# Reading a nanobody's interface with a bacterial phosphoesterase

The target is a bacterial phosphoesterase, or possibly one domain of it.

Target sequence: MKIGVISDTHGHVPEEALAALAGVEHILHAGDVGPMAVIQKLECIAPVTAVRGNTDHGIDLPETAVFERGEIKFLLHHIVDYPKPTGSAAEAIKEYQPDVVVFGHTHMPCDEDSDGLRWLNPGSAAQPRGLHPASIMLIEVGESLGTQLVVLDRELPA

The binder is a 121-residue nanobody, starting as: QLQLVESGGGLVQPGGSLRLSCAASGFTFSLYDMAWVRQPHGKGLEYIATITYRGKDTWYSDSVKGRFTISRDNAKNTLYLQMNSLKPEDTAMYYCARLRFSFGEYELQYKGQGTQVTVSS

Predicted starting complex, target first:
Amino acid sequence: MKIGVISDTHGHVPEEALAALAGVEHILHAGDVGPMAVIQKLECIAPVTAVRGNTDHGIDLPETAVFERGEIKFLLHHIVDYPKPTGSAAEAIKEYQPDVVVFGHTHMPCDEDSDGLRWLNPGSAAQPRGLHPASIMLIEVGESLGTQLVVLDRELPA
Amino acid sequence: QLQLVESGGGLVQPGGSLRLSCAASGFTFSLYDMAWVRQPHGKGLEYIATITYRGKDTWYSDSVKGRFTISRDNAKNTLYLQMNSLKPEDTAMYYCARLRFSFGEYELQYKGQGTQVTVSS
């Protein structure tokens, strides 16, 4: 199963991101969505599981979501304070006992192991931070578990 | 810190058996495909067996197929290699390895220090 992972869109989904997501069977959005039109646009590609971020006001998205595929439990939560989770992120990890934590907020990609968990951040599709370009992530869940960071071009709005 | 610690090697006669173990720590063992690789003296690394992160699928090189069995215990973070009907050509340093899978391709990311297997009469 191919899963697209996108975060920190802040109301803008670049055409390069949509192209890179083509053919995925599900999309995870790790928060700071912007208007719900972003979710609707992604839903033209595949079903979307999304959480709200710290800049998402008045939208009908949960703070935490769980997505399961191939006996892997993914927990989506926007702010996790990696590698030492606190607050509602720490409570959600304790409650749901995930294998993988998918997060956003930092606008910087992450694929690391800590405390018996795998931690994934796709970076920001629209507003990259530091020297990192805009990015999304692709996950393959099958006989093997694969991840790939997909770097987007530099024509994104400043 | 990531560690892969192999054990169970030694001297054995042709036709004998050994069981290798690899204790894994410092990463989420249950999310990674794993391999045994070996290096005969003066030669390069040879992949001999792989196992998927759930233990559901295995692959064996033709040189060991039917004689060696790879397995894993995700609850104990341990990889195993049961080696039966050992031959002198199986003499090598054996390494436990963590693989990265990226859309149809494996990359050897890390290997341990190895354990020596010597098959001699």

The target site spans strands and loops. It combines acidic residues (Asp99, Asp111, Asp113, Glu143) with hydrophobic Ile72 and Leu145, polar Ser144 and basic Arg118. Numbering runs sequentially along each chain, without an antibody scheme. All structures and outcomes here are computed rather than measured.

## Asp33 to Arg, Asp57 to Tyr, Phe101 to His

In the starting binder, Asp33 hydrogen-bonds to target Ser144, Phe101 rests against that serine, and Asp57 lies near target Glu143. With these three changes, the binder is predicted to grip worse. It cannot be placed reliably, and no single change can be blamed.

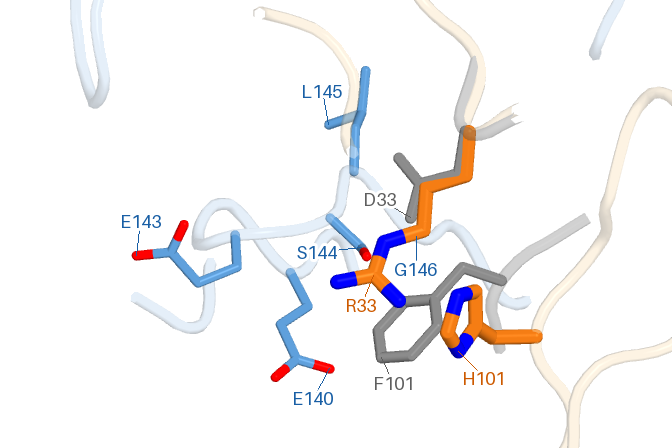
Phe101 to His and Asp33 to Arg, overlaid on the earlier pose near target Glu143 and Ser144, with old side chains gray, new ones orange and target residues blue. Dashes in these pictures mark polar contacts in a single prediction; some don't hold up in repeat predictions, and the text doesn't count them.

## Asp33 to Thr

This change alone removes the binder carboxylate that bonds to target Ser144. The variant underperforms the starting design in the prediction. Its position is uncertain, but threonine may be too short to keep the bond.

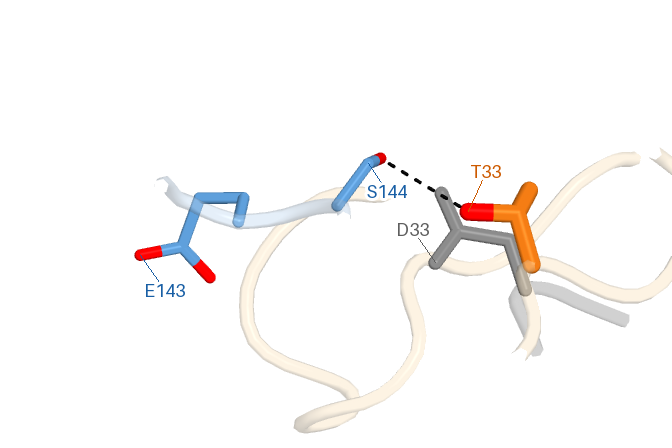
Asp33 to Thr beside target Glu143 and Ser144.

## Asp33 to Glu, Asp57 to Ser, Leu108 to Ile

These changes lengthen the acid bonded to target Ser144, remove the acid near target Glu143, and alter a leucine without lasting target contact. Predicted affinity slips, so the starting design stays. No dependable geometry emerges, though charge alone may not suffice at binder position 33.

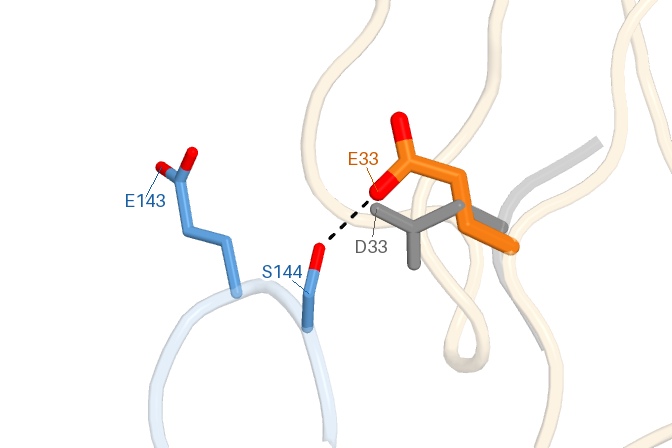
Asp33 to Glu beside target Glu143 and Ser144.

## Thr52 to Val, Asp57 to Ala, Tyr106 to His

Binder Thr52 and Asp57 both sit by target Glu143, while binder Tyr106 grazes target Ser144. The prediction is that these changes enhance binding, and all are carried forward.

Binder Val52 keeps the glutamate contact, while Ala57 and His106 only brush the target. Relief of repulsion between two acids is a plausible reason, although the change at position 57 is not tested alone.

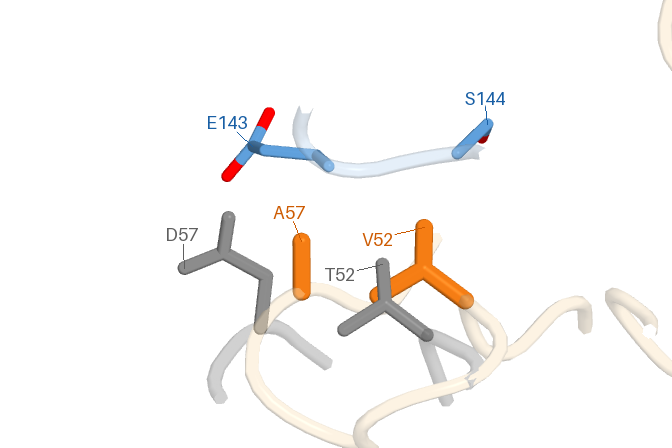
Thr52 to Val and Asp57 to Ala near target Glu143 and Ser144.

## Leu31 to Phe

Binder Leu31, here made aromatic, nestles against target Arg118 and Leu145. The variant is predicted to perform far worse than the best design so far. Its contacts are unresolved, but a rigid ring may not fit where leucine does.

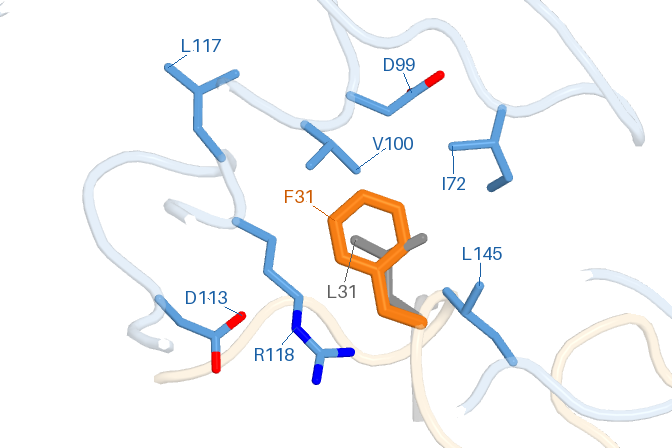
Leu31 to Phe among target Ile72, Arg118 and Leu145.

## Val52 to Gln, Phe101 to Thr, Phe103 to Thr

Binder Val52 touches target Glu143, Phe101 meets target Ser144 and Gly146, and Phe103 meets target Lys2, Leu138 and Gln148. Should the binder carry these changes, its affinity is expected to fall sharply. The model offers no trustworthy arrangement; losing so much nonpolar surface at once may be the cost.

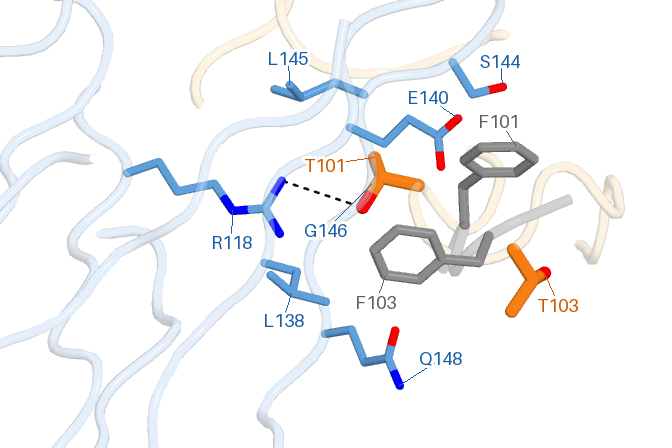
Phe101 to Thr and Phe103 to Thr near target Leu138, Ser144, Gly146 and Gln148.

## Leu31 to Glu, Tyr32 to Glu, Arg54 to Asp

Binder Leu31 and Tyr32 both contact target Arg118, and the tyrosine hydrogen-bonds to target Asp113. Binder Arg54 skims target Gly70 and Glu71. With three acids in their place, the modelled grip is far weaker. No reliable complex results, perhaps because an already acidic site repels the added charge.

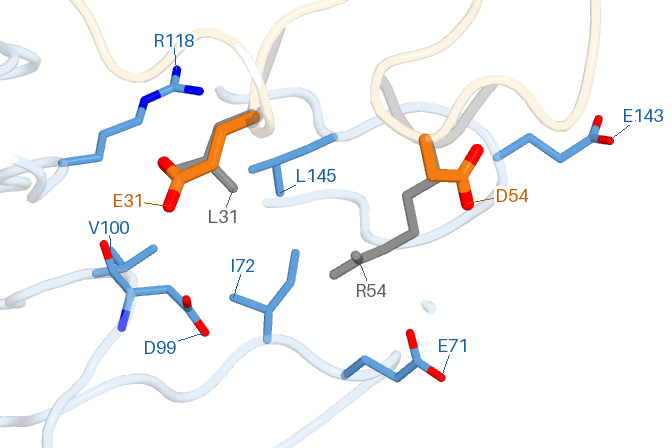
Leu31 to Glu and Arg54 to Asp, overlaid on the earlier pose near target Glu71, Asp99 and Arg118.

## Thr28 to Trp, Tyr53 to Arg, Phe103 to Gln

Binder Thr28 hydrogen-bonds to target Asp113. Binder Tyr53 lies across target Ile72 and Glu143 through Leu145, bonding to the target's Gly142 backbone, while Phe103 reaches target Lys2, Leu138 and Gln148. This set is predicted to greatly underperform the best design so far. Without a credible bound structure, the cause stays open.

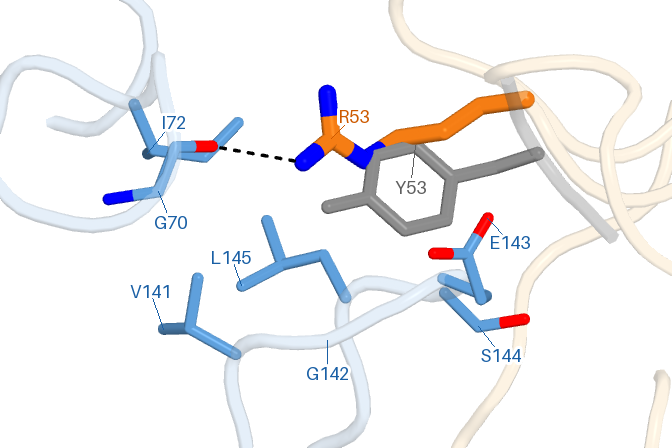
Tyr53 to Arg among target Ile72, Gly142 and Leu145.

## Tyr32 to Arg, Val52 to Leu, Ser102 to Arg

Binder Tyr32 bonds to target Asp113, Val52 touches target Glu143, and Ser102 brushes target Thr147 and Gln148. Where these changes are made, computed affinity drops. The new contacts are uncertain, but adding positive charge near an acidic site is apparently no guarantee of improvement.

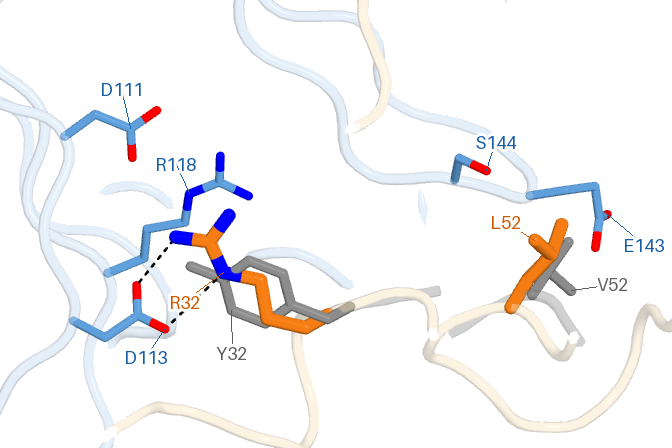
Tyr32 to Arg and Val52 to Leu near target Asp113, Arg118 and Glu143.

## Val52 to Arg

A long, positive side chain replaces the binder valine beside target Glu143. The prediction is much reduced binding. The variant finds no convincing placement; arginine may be too large here, despite the opposite charge nearby.

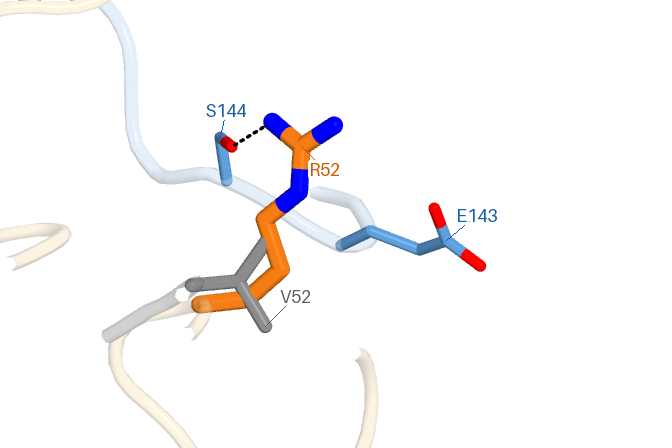
Val52 to Arg beside target Glu143 and Ser144.

## Thr28 to Arg

Arginine replaces binder Thr28, which bonds to target Asp113 through both backbone and side chain. This variant is predicted to perform far better than the best design so far, and the change is kept.

Binder Arg28 lies against target Asp99 and Gly116, forming a salt bridge with the aspartate. That charge pair probably outweighs the lost threonine bonds and binder Tyr32's lost packing against target Asp113.

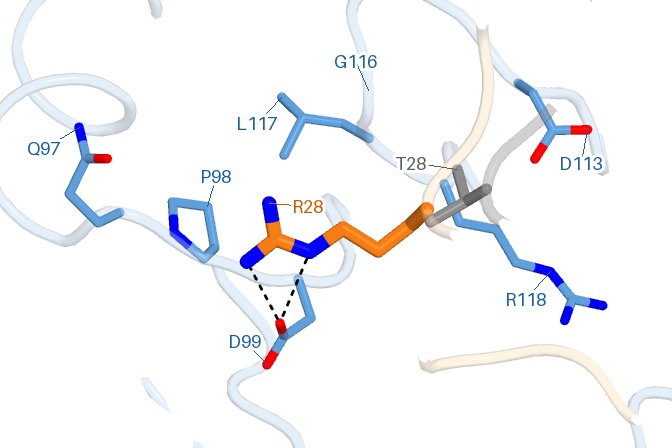
Thr28 to Arg near target Asp99, Asp113 and Gly116.

## Arg28 to Gln

Binder Arg28 pairs with target Asp99. Should the binder carry neutral glutamine instead, its affinity is expected to fall.

Gln28 makes only glancing contact with target Asp99, Asp113 and Gly116. Binder Tyr32 regains its packing, but binder Arg100 loses a bond to the backbone of target Thr147. The comparison suggests that position 28 benefits from charge beyond mere polarity.

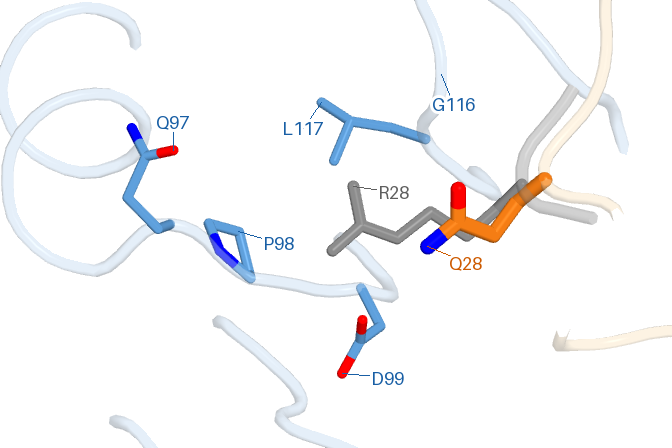
Arg28 to Gln near target Asp99 and Gly116.

## Arg28 to Gly, Leu31 to Tyr, Phe101 to Asp

Binder Arg28 supplies the salt bridge, Leu31 now contacts target Ile72, Asp99, Arg118 and Leu145, and Phe101 covers target Ser144 through Gly146. With all three changed, the binder is predicted to grip far worse. Its placement is unresolved, and lost charge pairing, crowding or lost aromatic contact could each contribute.

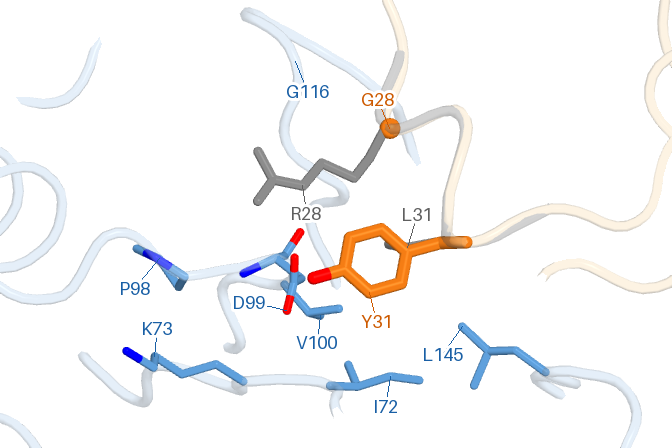
Leu31 to Tyr and Arg28 to Gly, overlaid on the earlier pose near target Ile72, Asp99 and Leu145.

## Arg28 to Ser, Tyr53 to Phe, Ser102 to Asn

Besides binder Arg28's bridge to target Asp99, this set involves the bonds from binder Tyr53 and Ser102 to the target backbone at Gly142 and Thr147. It underperforms the best design so far in the prediction.

Binder Ser28 bonds to target Asp113 and Gly116, Phe53 keeps the ring contacts without the hydrogen bond, and Asn102 only grazes target Thr147. Binder Tyr32 and Phe103 gain packing, while Leu31 loses some. The new contacts seemingly fail to repay the lost ones.

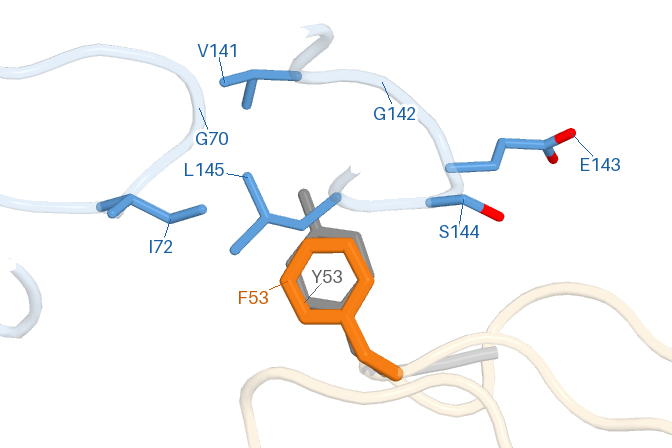
Tyr53 to Phe among target Ile72, Gly142 and Leu145.

## Val52 to Asn, Arg98 to Asn, Phe103 to Thr

Binder Val52 touches target Glu143, Arg98 forms a salt bridge with target Asp113, and Phe103 leans on target Gln148. Where these changes are made, predicted affinity climbs, and all are carried forward.

Binder Asn52 adds a hydrogen bond to the backbone of target Glu143, Thr103 still meets target Gln148, and Asn98 has no lasting contact. Binder Arg100 trades its bond to target Thr147 for a salt bridge with target Asp111, and Arg28 gains a bond to the target's Pro98 backbone. This rearranged polar network may explain the gain, which belongs to the whole set.

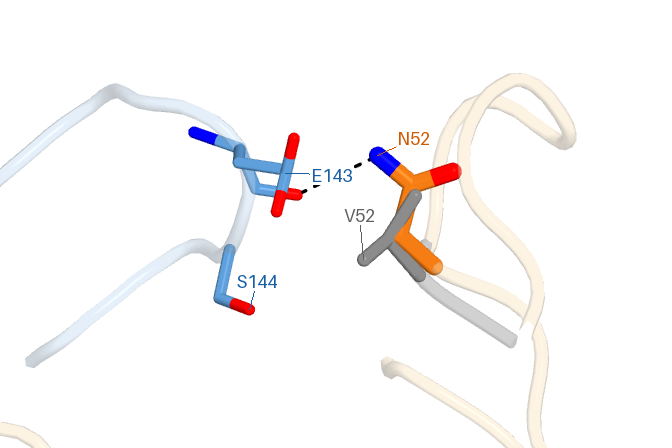
Val52 to Asn beside target Glu143 and Ser144.

## Asp33 to Gln

A longer, neutral amide replaces the binder acid bonded to target Ser144. The prediction is a large reduction in binding, so aspartate stays.

Gln33 contacts target Glu143 instead. Binder Leu31 and Tyr53 find new contacts, but Asn52 and Tyr53 lose their bonds to the target backbone at Glu143 and Gly142. Aspartate may therefore help align the binder with this loop.

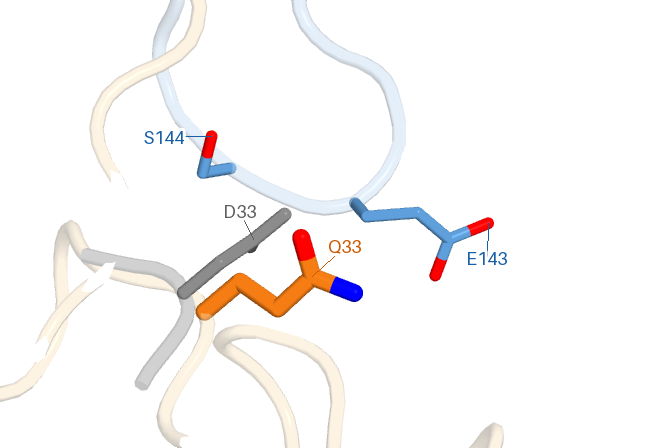
Asp33 to Gln beside target Glu143 and Ser144.

## What the target wants from a binder

The best design overall carries Thr28 to Arg, Thr52 to Asn, Asp57 to Ala, Arg98 to Asn, Phe103 to Thr and Tyr106 to His. It is predicted to bind far better than the start, with a confidently modelled interface.

Final sequence: QLQLVESGGGLVQPGGSLRLSCAASGFRFSLYDMAWVRQPHGKGLEYIATINYRGKATWYSDSVKGRFTISRDNAKNTLYLQMNSLKPEDTAMYYCANLRFSTGEHELQYKGQGTQVTVSS

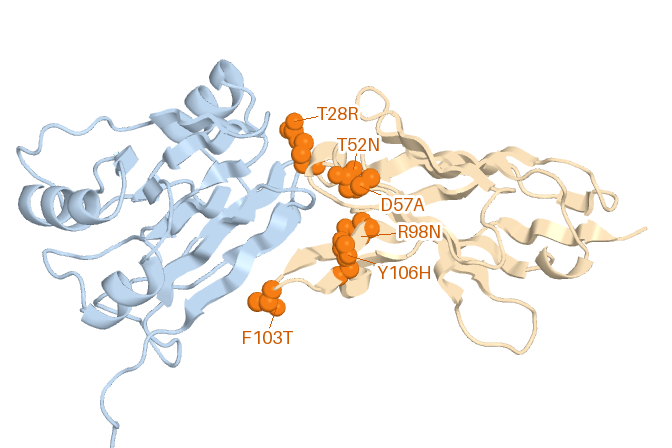
The final complex, with the target pale blue, the binder pale orange and side chains differing from the start as orange spheres.

Single changes give the clearest guidance. The predictions favor arginine at binder position 28 to reach target Asp99, leucine at 31 against target Arg118 and Leu145, and aspartate at 33 to bond with target Ser144.

More tentatively, grouped changes and modelled contacts favor a compact hydrogen-bonding residue at binder position 52 and a small neutral one at 57, both beside target Glu143. They also support keeping binder Tyr32 and Arg100 at the target's Asp111 and Asp113 patch, and binder Tyr53, Phe101 and Ser102 along target Gly142 through Thr147.

In the binder, the predictions argue against aromatic rings at 31, long side chains at 52, any tested replacement of Asp33, and clusters of added acids. Positive charge appears useful where it has the room and reach to meet a particular target carboxylate.